Researcher: The surface this binder covers is a loop and the helices on either side of it, in a primase C-terminal domain-containing protein from Bifidobacterium longum. The binder is a nanobody, and numbering runs sequentially along each chain rather than by an antibody scheme.

The target sequence is: SWTRTKRAREVGVGRNCTLFDEARTLAYREVRRLPDRTPASSALLREYVRRTCHEINASFPDPLPVREVNDTAKSIHKWITTRSR

The starting nanobody is: QVQLQESGGGLVQAGGSLRLSCAASGNIFRILLMGWYRQAPGKERELVAGITNVDAIGYADSVKGRFTISRDNAKNTVYLQMNSLKPEDTAVYYCAVRARLPDDPDNARWYWGQGTQVTVSS

Co-folded model of the target and the binder:
Amino acid sequence: SWTRTKRAREVGVGRNCTLFDEARTLAYREVRRLPDRTPASSALLREYVRRTCHEINASFPDPLPVREVNDTAKSIHKWITTRSR
Amino acid sequence: QVQLQESGGGLVQAGGSLRLSCAASGNIFRILLMGWYRQAPGKERELVAGITNVDAIGYADSVKGRFTISRDNAKNTVYLQMNSLKPEDTAVYYCAVRARLPDDPDNARWYWGQGTQVTVSS
């Protein structure tokens, strides 16, 4: 909901923005150019984004909760798959 | 320059197993993805299995539960264990590597093996 989203933003603004921008940039640059457009390639991209988000999050002095990282990864994957066409 | 050395293809009866290997060599800065694509006559090339530098793995739905991809980072080698093979798995299998080289570290490129025939007889 809007209220829950607002609280998440207030708590993690700097880290969420950094996570989103860094993971999005890496995933878009590295894997959007898979040679095919099959479900296997989409699943690989989705998992790549998720793992990359967790690696970036682990570098923060005070990492975000797992659930927030997974939600960010889902948003990035959706953005890449809807924009990269 | 990246060289890919593929092995493990051939002829096998339905229900049998094969193990594909692909070793990448050369002056490599970073490997981003290793895996296999396959192409059967009259069909487009498709990803069979891939594994990334963060251990993200993807499989084609048609091979899930039967094929297992793995890698050996010390050897820059990727393996595809193919069990319970079906005639529908018959195709040329191409090792695919996405990597960056030291002389162009900002641009990842695709490197492809020559392909190995896998034929599954009924």

How do they meet?

Modeller: All the structures here, and all verdicts on whether binding goes up, goes down or holds, come from computation rather than measurement. The nanobody's CDR1 and CDR3 loops gather around target Glu30. Its framework residues Tyr37, Leu47 and Trp112 cover target Pro35, Asp36, Ala40 and Ser41, while CDR2 lies along the helix carrying target Leu44, Tyr48 and Arg51.

Researcher: Taking each change as a nanobody substitution in the working design, is Leu33→Asn + Gly50→Met an upgrade or a downgrade?

Modeller: A large predicted downgrade. Nanobody Leu33 rests against target Leu44, which Gly50 also grazes, and the variant has no reliable bound arrangement. Asparagine may weaken a greasy contact, or methionine may crowd it, but the pair cannot tell us which.

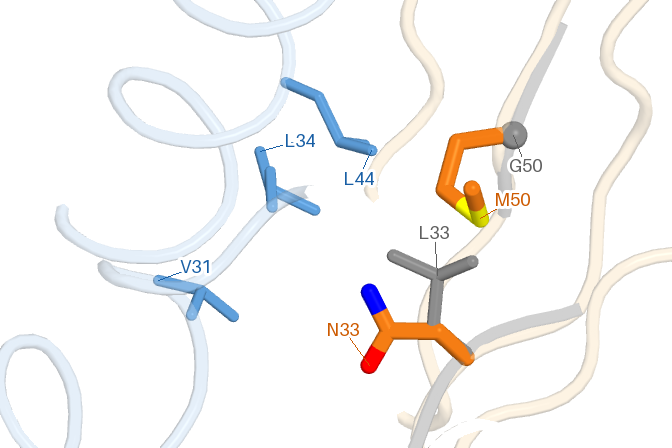
Leu33→Asn + Gly50→Met is laid onto the earlier pose near target Val31, Leu34 and Leu44, with old side chains gray, new ones orange and target residues blue. Dashes in these pictures mark polar contacts in a single prediction; a bond that most other predictions lack is treated as absent in the text.

Researcher: Does binding rise after Ile57→Pro + Gly58→Tyr?

Modeller: No, predicted binding falls steeply. Both CDR2 residues lightly touch target Leu44, with Ile57 also near target Glu47 and Gly58 near target Ala40. Afterwards the nanobody has no trustworthy placement. Proline restricts the backbone and tyrosine adds bulk, so either could be responsible.

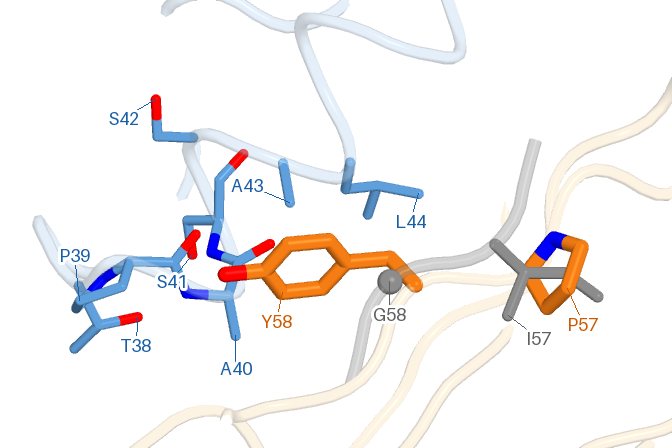
Ile57→Pro + Gly58→Tyr is overlaid on the earlier pose beside target Ala40, Ser41 and Leu44.

Researcher: Does Val54→Phe help or hurt?

Modeller: It hurts, by the prediction, though less severely. Nanobody Val54 nestles against target Tyr48, Arg51 and Glu55. With phenylalanine the complex is too uncertain to read new contacts from. My inference is that a compact side chain fits among those long ones better than a rigid ring.

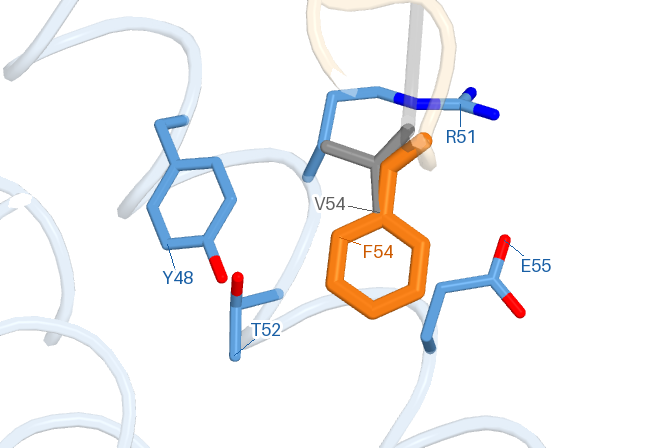
Val54→Phe is shown with target Tyr48, Arg51, Thr52 and Glu55.

Researcher: What is the net effect of Leu32→Tyr?

Modeller: A net gain in predicted binding, and this becomes the working design. The CDR1 residue lies against target Glu30 both before and after. Tyrosine may cover the glutamate's side chain more snugly, but no new partner appears, so the contacts leave the gain largely unexplained.

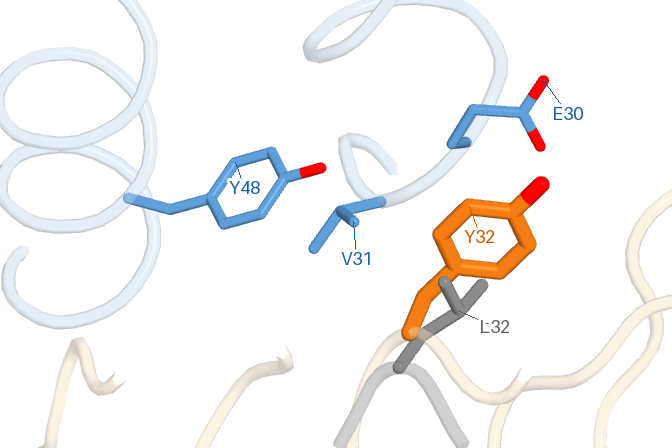
Leu32→Tyr is shown with target Glu30, Val31 and Tyr48.

Researcher: Is there any binding penalty from Leu33→Lys?

Modeller: Yes, a heavy predicted penalty. In the working design, nanobody Leu33 brushes target Val31, Leu34 and Leu44, all hydrophobic. The lysine variant cannot be placed with confidence. Putting a charge among those side chains is probably costly, and the earlier asparagine design is consistent with this spot disliking polar groups.

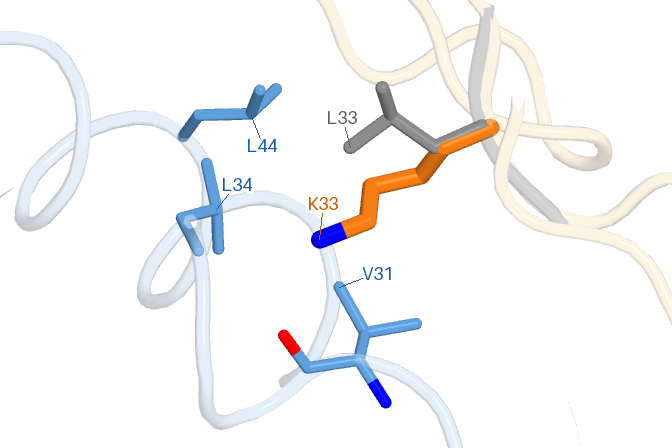
Leu33→Lys is laid onto the earlier pose near target Val31, Leu34 and Leu44.

Researcher: Would Tyr59→Phe help or hurt the interaction?

Modeller: Neither, really. Predicted binding is about level, so the working design keeps tyrosine. Either ring makes only glancing contact with target Ala40, which suggests that the hydroxyl on this CDR2 residue does little for the interface.

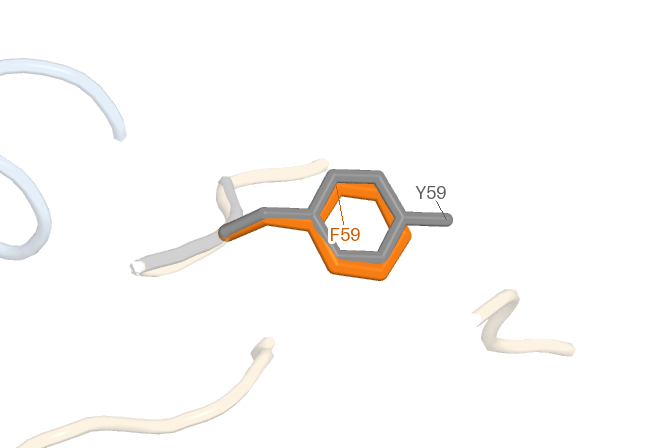
Tyr59→Phe is shown with no target residue close enough to draw.

Researcher: Is Gly50→Asn an upgrade or a downgrade?

Modeller: A major downgrade in the prediction. Nanobody Gly50 just reaches target Leu44, and with asparagine no dependable complex emerges. Here the position changes alone. Glycine's slight contact may matter less than the room it leaves for the target helix to come close.

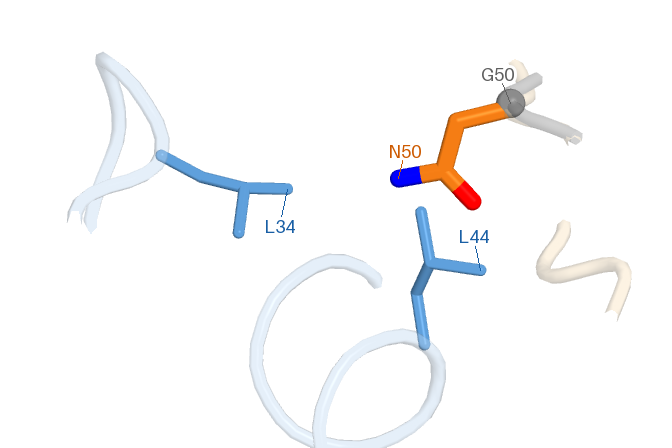
Gly50→Asn is overlaid on the earlier pose beside target Leu34 and Leu44.

Researcher: Does binding rise after Arg98→Tyr?

Modeller: No, it is predicted to drop sharply. Arg98, in CDR3, hydrogen-bonds to the backbone of target Glu30, and the tyrosine variant's position on the target is unresolved. Arginine is long, flexible and rich in hydrogen-bond donors, and a stiff ring probably cannot reproduce that geometry.

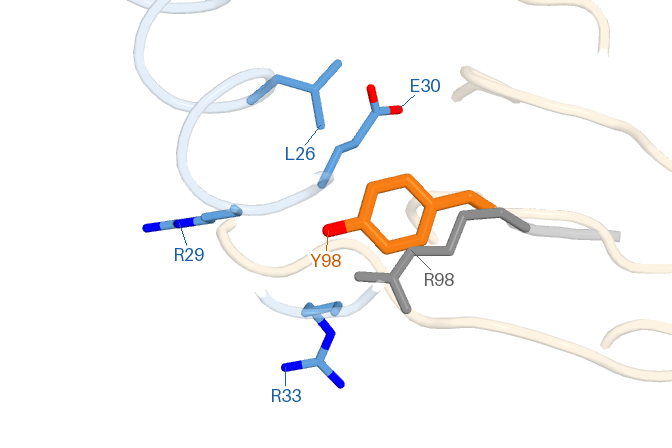
Arg98→Tyr is shown with target Leu26, Arg29, Glu30 and Arg33.

Researcher: Does Gly50→Lys help or hurt?

Modeller: It hurts predicted binding badly. The light touch of nanobody Gly50 on target Leu44 gives way to a complex with no settled arrangement. Lysine would bring charge to a hydrophobic patch, but neutral asparagine also fares poorly, so lack of space is the simpler reading.

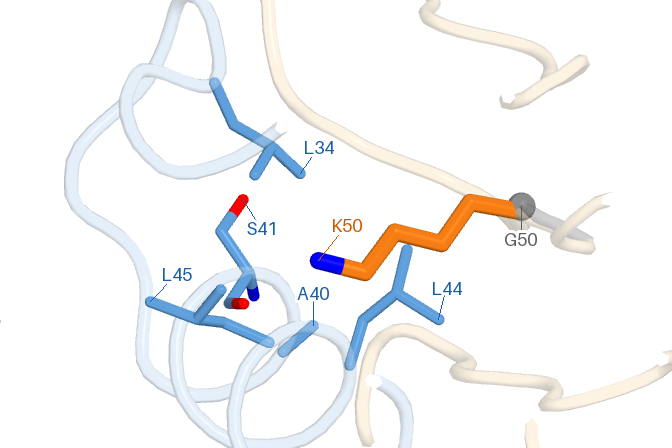
Gly50→Lys is laid onto the earlier pose among target Leu34, Ser41, Leu44 and Leu45.

Researcher: What is the net effect of Thr52→Glu?

Modeller: A large net loss in computed binding. Thr52, in CDR2, sits against target Leu44 and Tyr48, and the glutamate variant has no credible docked position. A longer, charged side chain would probably have to shed water against those residues, with little in return.

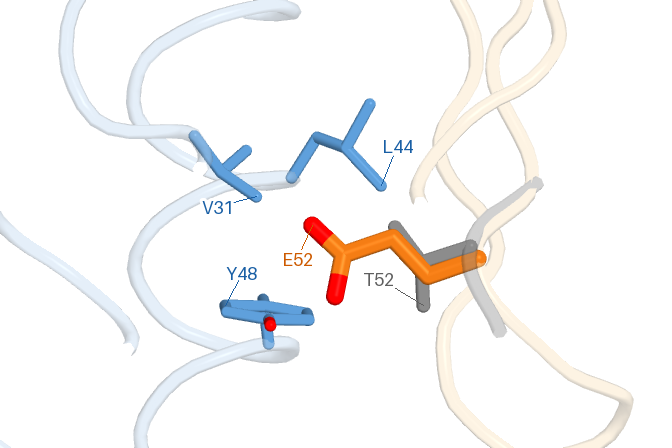
Thr52→Glu is overlaid on the earlier pose near target Val31, Leu44 and Tyr48.

Researcher: Any penalty from Arg30→Tyr + Asn107→Asp?

Modeller: Yes, a severe one is predicted. Neither nanobody Arg30, in CDR1, nor Asn107, in CDR3, has a lasting target contact, yet the variant cannot be positioned reliably. The contacts do not explain this, and the two changes cannot be judged separately here.

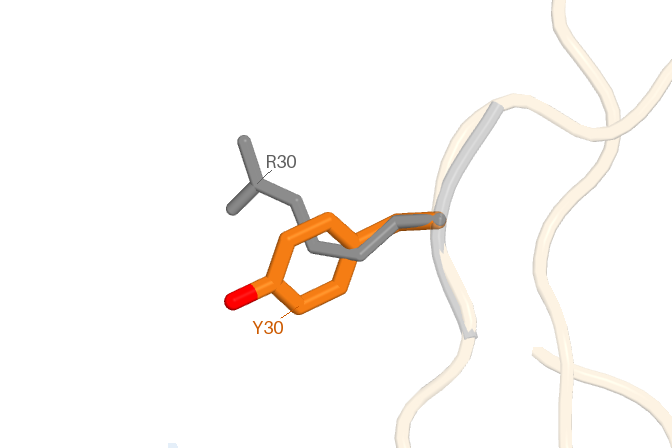
Arg30→Tyr is laid onto the earlier pose, with no target residue near enough to draw.

Researcher: Would Ala56→Pro + Ala108→Phe help or hurt?

Modeller: Hurt, and greatly, according to the prediction. Nanobody Ala56 lies against target Glu47 and Tyr48, while Ala108 skims target Glu30. No convincing complex remains. Proline could distort CDR2, or phenylalanine could crowd CDR3 against the target.

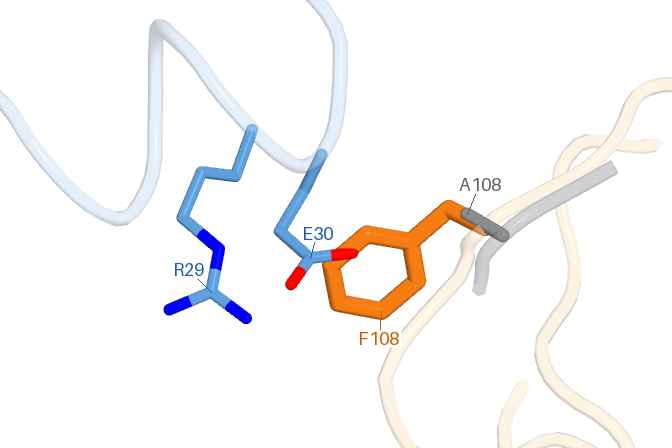
Ala108→Phe is overlaid on the earlier pose beside target Arg29 and Glu30.

Researcher: Is Ala56→Trp an upgrade or a downgrade?

Modeller: A steep predicted downgrade. The nanobody alanine's methyl group fits against the helix at target Glu47 and Tyr48, whereas tryptophan leaves the binding arrangement in doubt. CDR2 seems to run too close to that helix to accommodate a double ring.

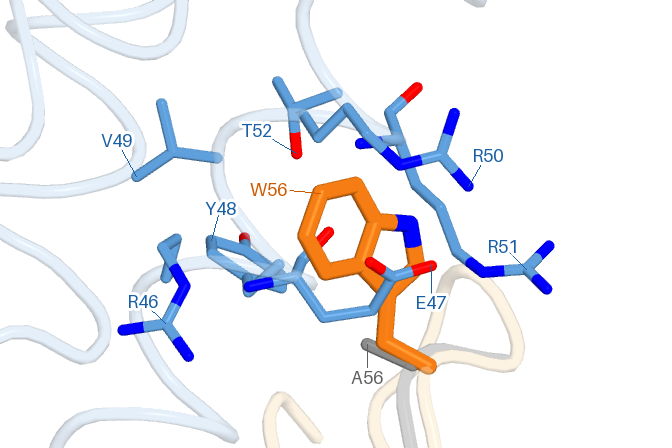
Ala56→Trp is laid onto the earlier pose along target Glu47, Tyr48 and Arg51.

Researcher: Does binding rise after Tyr32→Ile + Gly50→Leu?

Modeller: No, computed binding falls a long way. Nanobody Tyr32 contacts target Glu30 and Gly50 grazes target Leu44, but the variant gives no firm picture of either site. I suspect the leucine, given the other Gly50 replacements, although this pair does not isolate it.

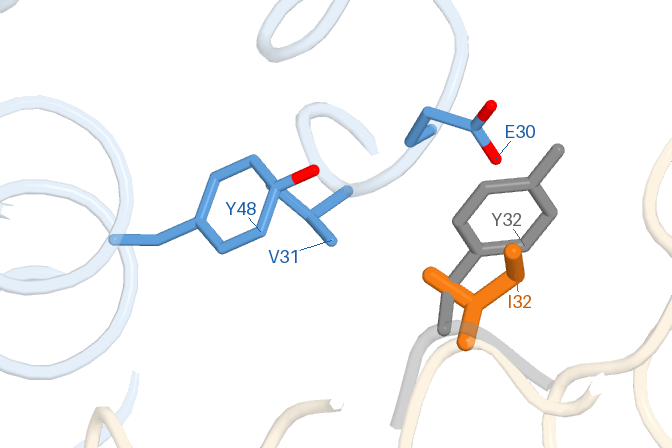
Tyr32→Ile is shown with target Glu30, Val31 and Tyr48.

Researcher: Does Arg30→Tyr + Tyr32→Ile help or hurt?

Modeller: It helps predicted binding, and both changes enter the working design. Nanobody Arg30 has no steady partner, whereas Tyr30 lies against target Glu30 and hydrogen-bonds to it. Nanobody Ile32 maintains the contact that Tyr32 makes with the same glutamate. The added hydrogen bond is a plausible source of the gain, but the credit belongs to the pair.

Each change also appears in an earlier, much poorer design. That strengthens the case against Gly50→Leu and casts suspicion on Asn107→Asp, though the two CDR1 changes may simply need each other.

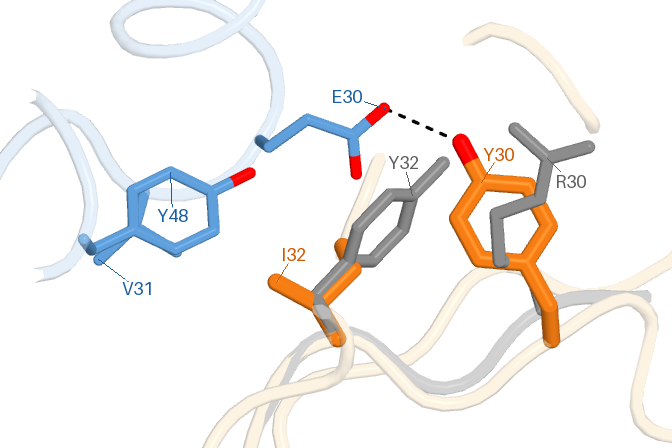
Arg30→Tyr + Tyr32→Ile is shown with target Glu30, Val31 and Tyr48.

Researcher: What is the net effect of Arg98→Leu?

Modeller: A net loss in predicted binding, plain rather than drastic. Nanobody Leu98 settles against target Val31, but arginine's hydrogen bond to the backbone of target Glu30 is gone. The hydrophobic contact apparently does not repay that loss. With tyrosine also worse, this position seems to want arginine's reach and donors.

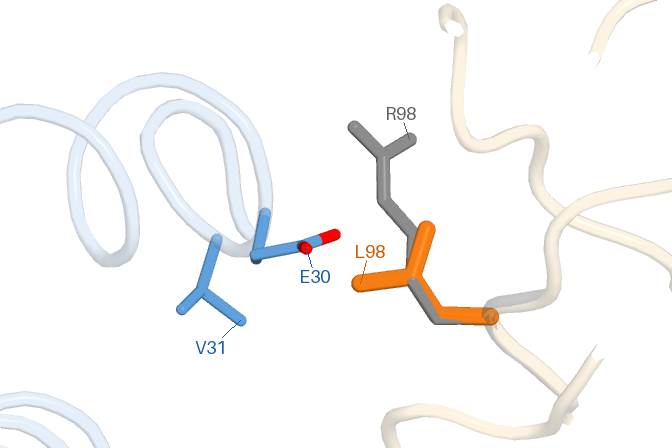
Arg98→Leu is shown near target Glu30 and Val31, with the old binder laid onto the new pose.

Researcher: Any binding penalty from Ala108→Trp?

Modeller: Yes, the expected penalty is large. Nanobody Ala108 lightly meets target Arg29 and Glu30, and the tryptophan variant finds no reliable placement. Crowding beside the glutamate is a likely cause, which would also fit the earlier design with phenylalanine here.

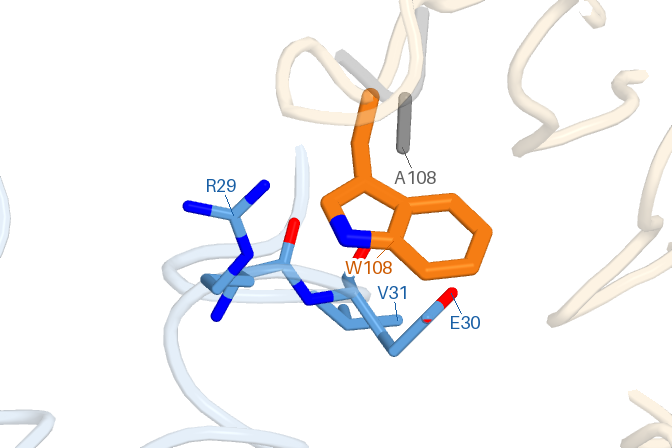
Ala108→Trp is overlaid on the earlier pose beside target Arg29, Glu30 and Val31.

Researcher: Would Phe29→Arg help or hurt?

Modeller: It would help, the prediction says, and it is carried forward. Neither phenylalanine nor arginine at this CDR1 position keeps a steady contact with the target, so the contacts offer no explanation. An indirect effect on the loop's shape is possible, but that is conjecture.

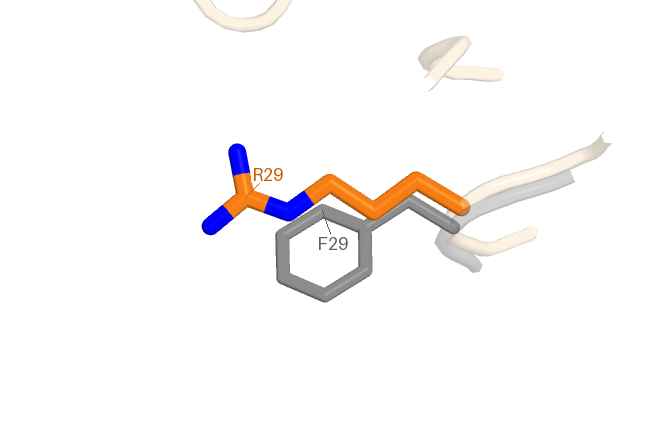
Phe29→Arg is shown with no target residue close enough to draw.

Researcher: Which design is best overall?

Modeller: That last one, whose predicted binding is far better than the start's, with a confidently modelled interface. It differs only in CDR1, by Phe29→Arg + Arg30→Tyr + Leu32→Ile, with position 32 passing through tyrosine on the way.

Its sequence is: QVQLQESGGGLVQAGGSLRLSCAASGNIRYIILMGWYRQAPGKERELVAGITNVDAIGYADSVKGRFTISRDNAKNTVYLQMNSLKPEDTAVYYCAVRARLPDDPDNARWYWGQGTQVTVSS

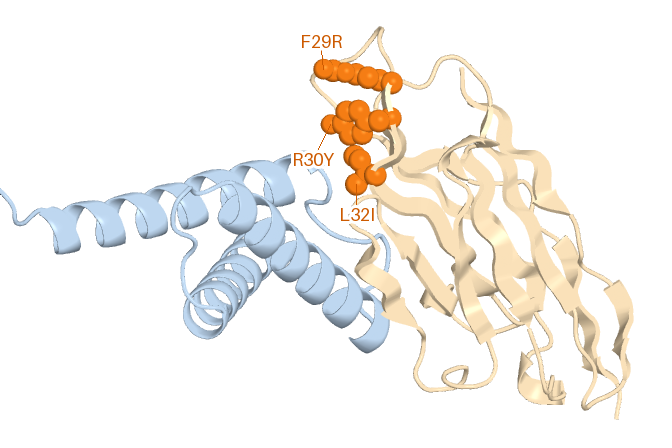
The whole final complex shows the target in pale blue and the binder in pale orange, with side chains that differ from the start as orange spheres.

Researcher: So what does this target want from a binder?

Modeller: The predictions favor surrounding target Glu30. Nanobody Tyr30 and Ile32 pack against it, Tyr30 adds a hydrogen bond, Arg98 bonds to its backbone, and Arg100 forms a salt bridge with it, despite sitting near the like charge of target Arg29. Arginine is also favored at nanobody position 29, for unclear reasons.

Over the target loop, the modelled interface uses aromatic rings: nanobody Tyr37, Trp110 and Trp112 cover target Pro35, while Tyr37 and the Leu47 backbone hydrogen-bond to target Asp36. These nanobody positions are never varied, so their preferences remain open.

Along the helix bearing target Leu44 and Tyr48, the predictions favor a close, compact fit, with hydrophobic Leu33, glycine at 50, and small Thr52, Val54 and Ala56 on the nanobody. They disfavor charge at nanobody positions 33 and 52, large rings at 54, 56 and 108, replacing Arg98, and every side chain tried at 50, where even a faint contact seems to mean there is no room to spare.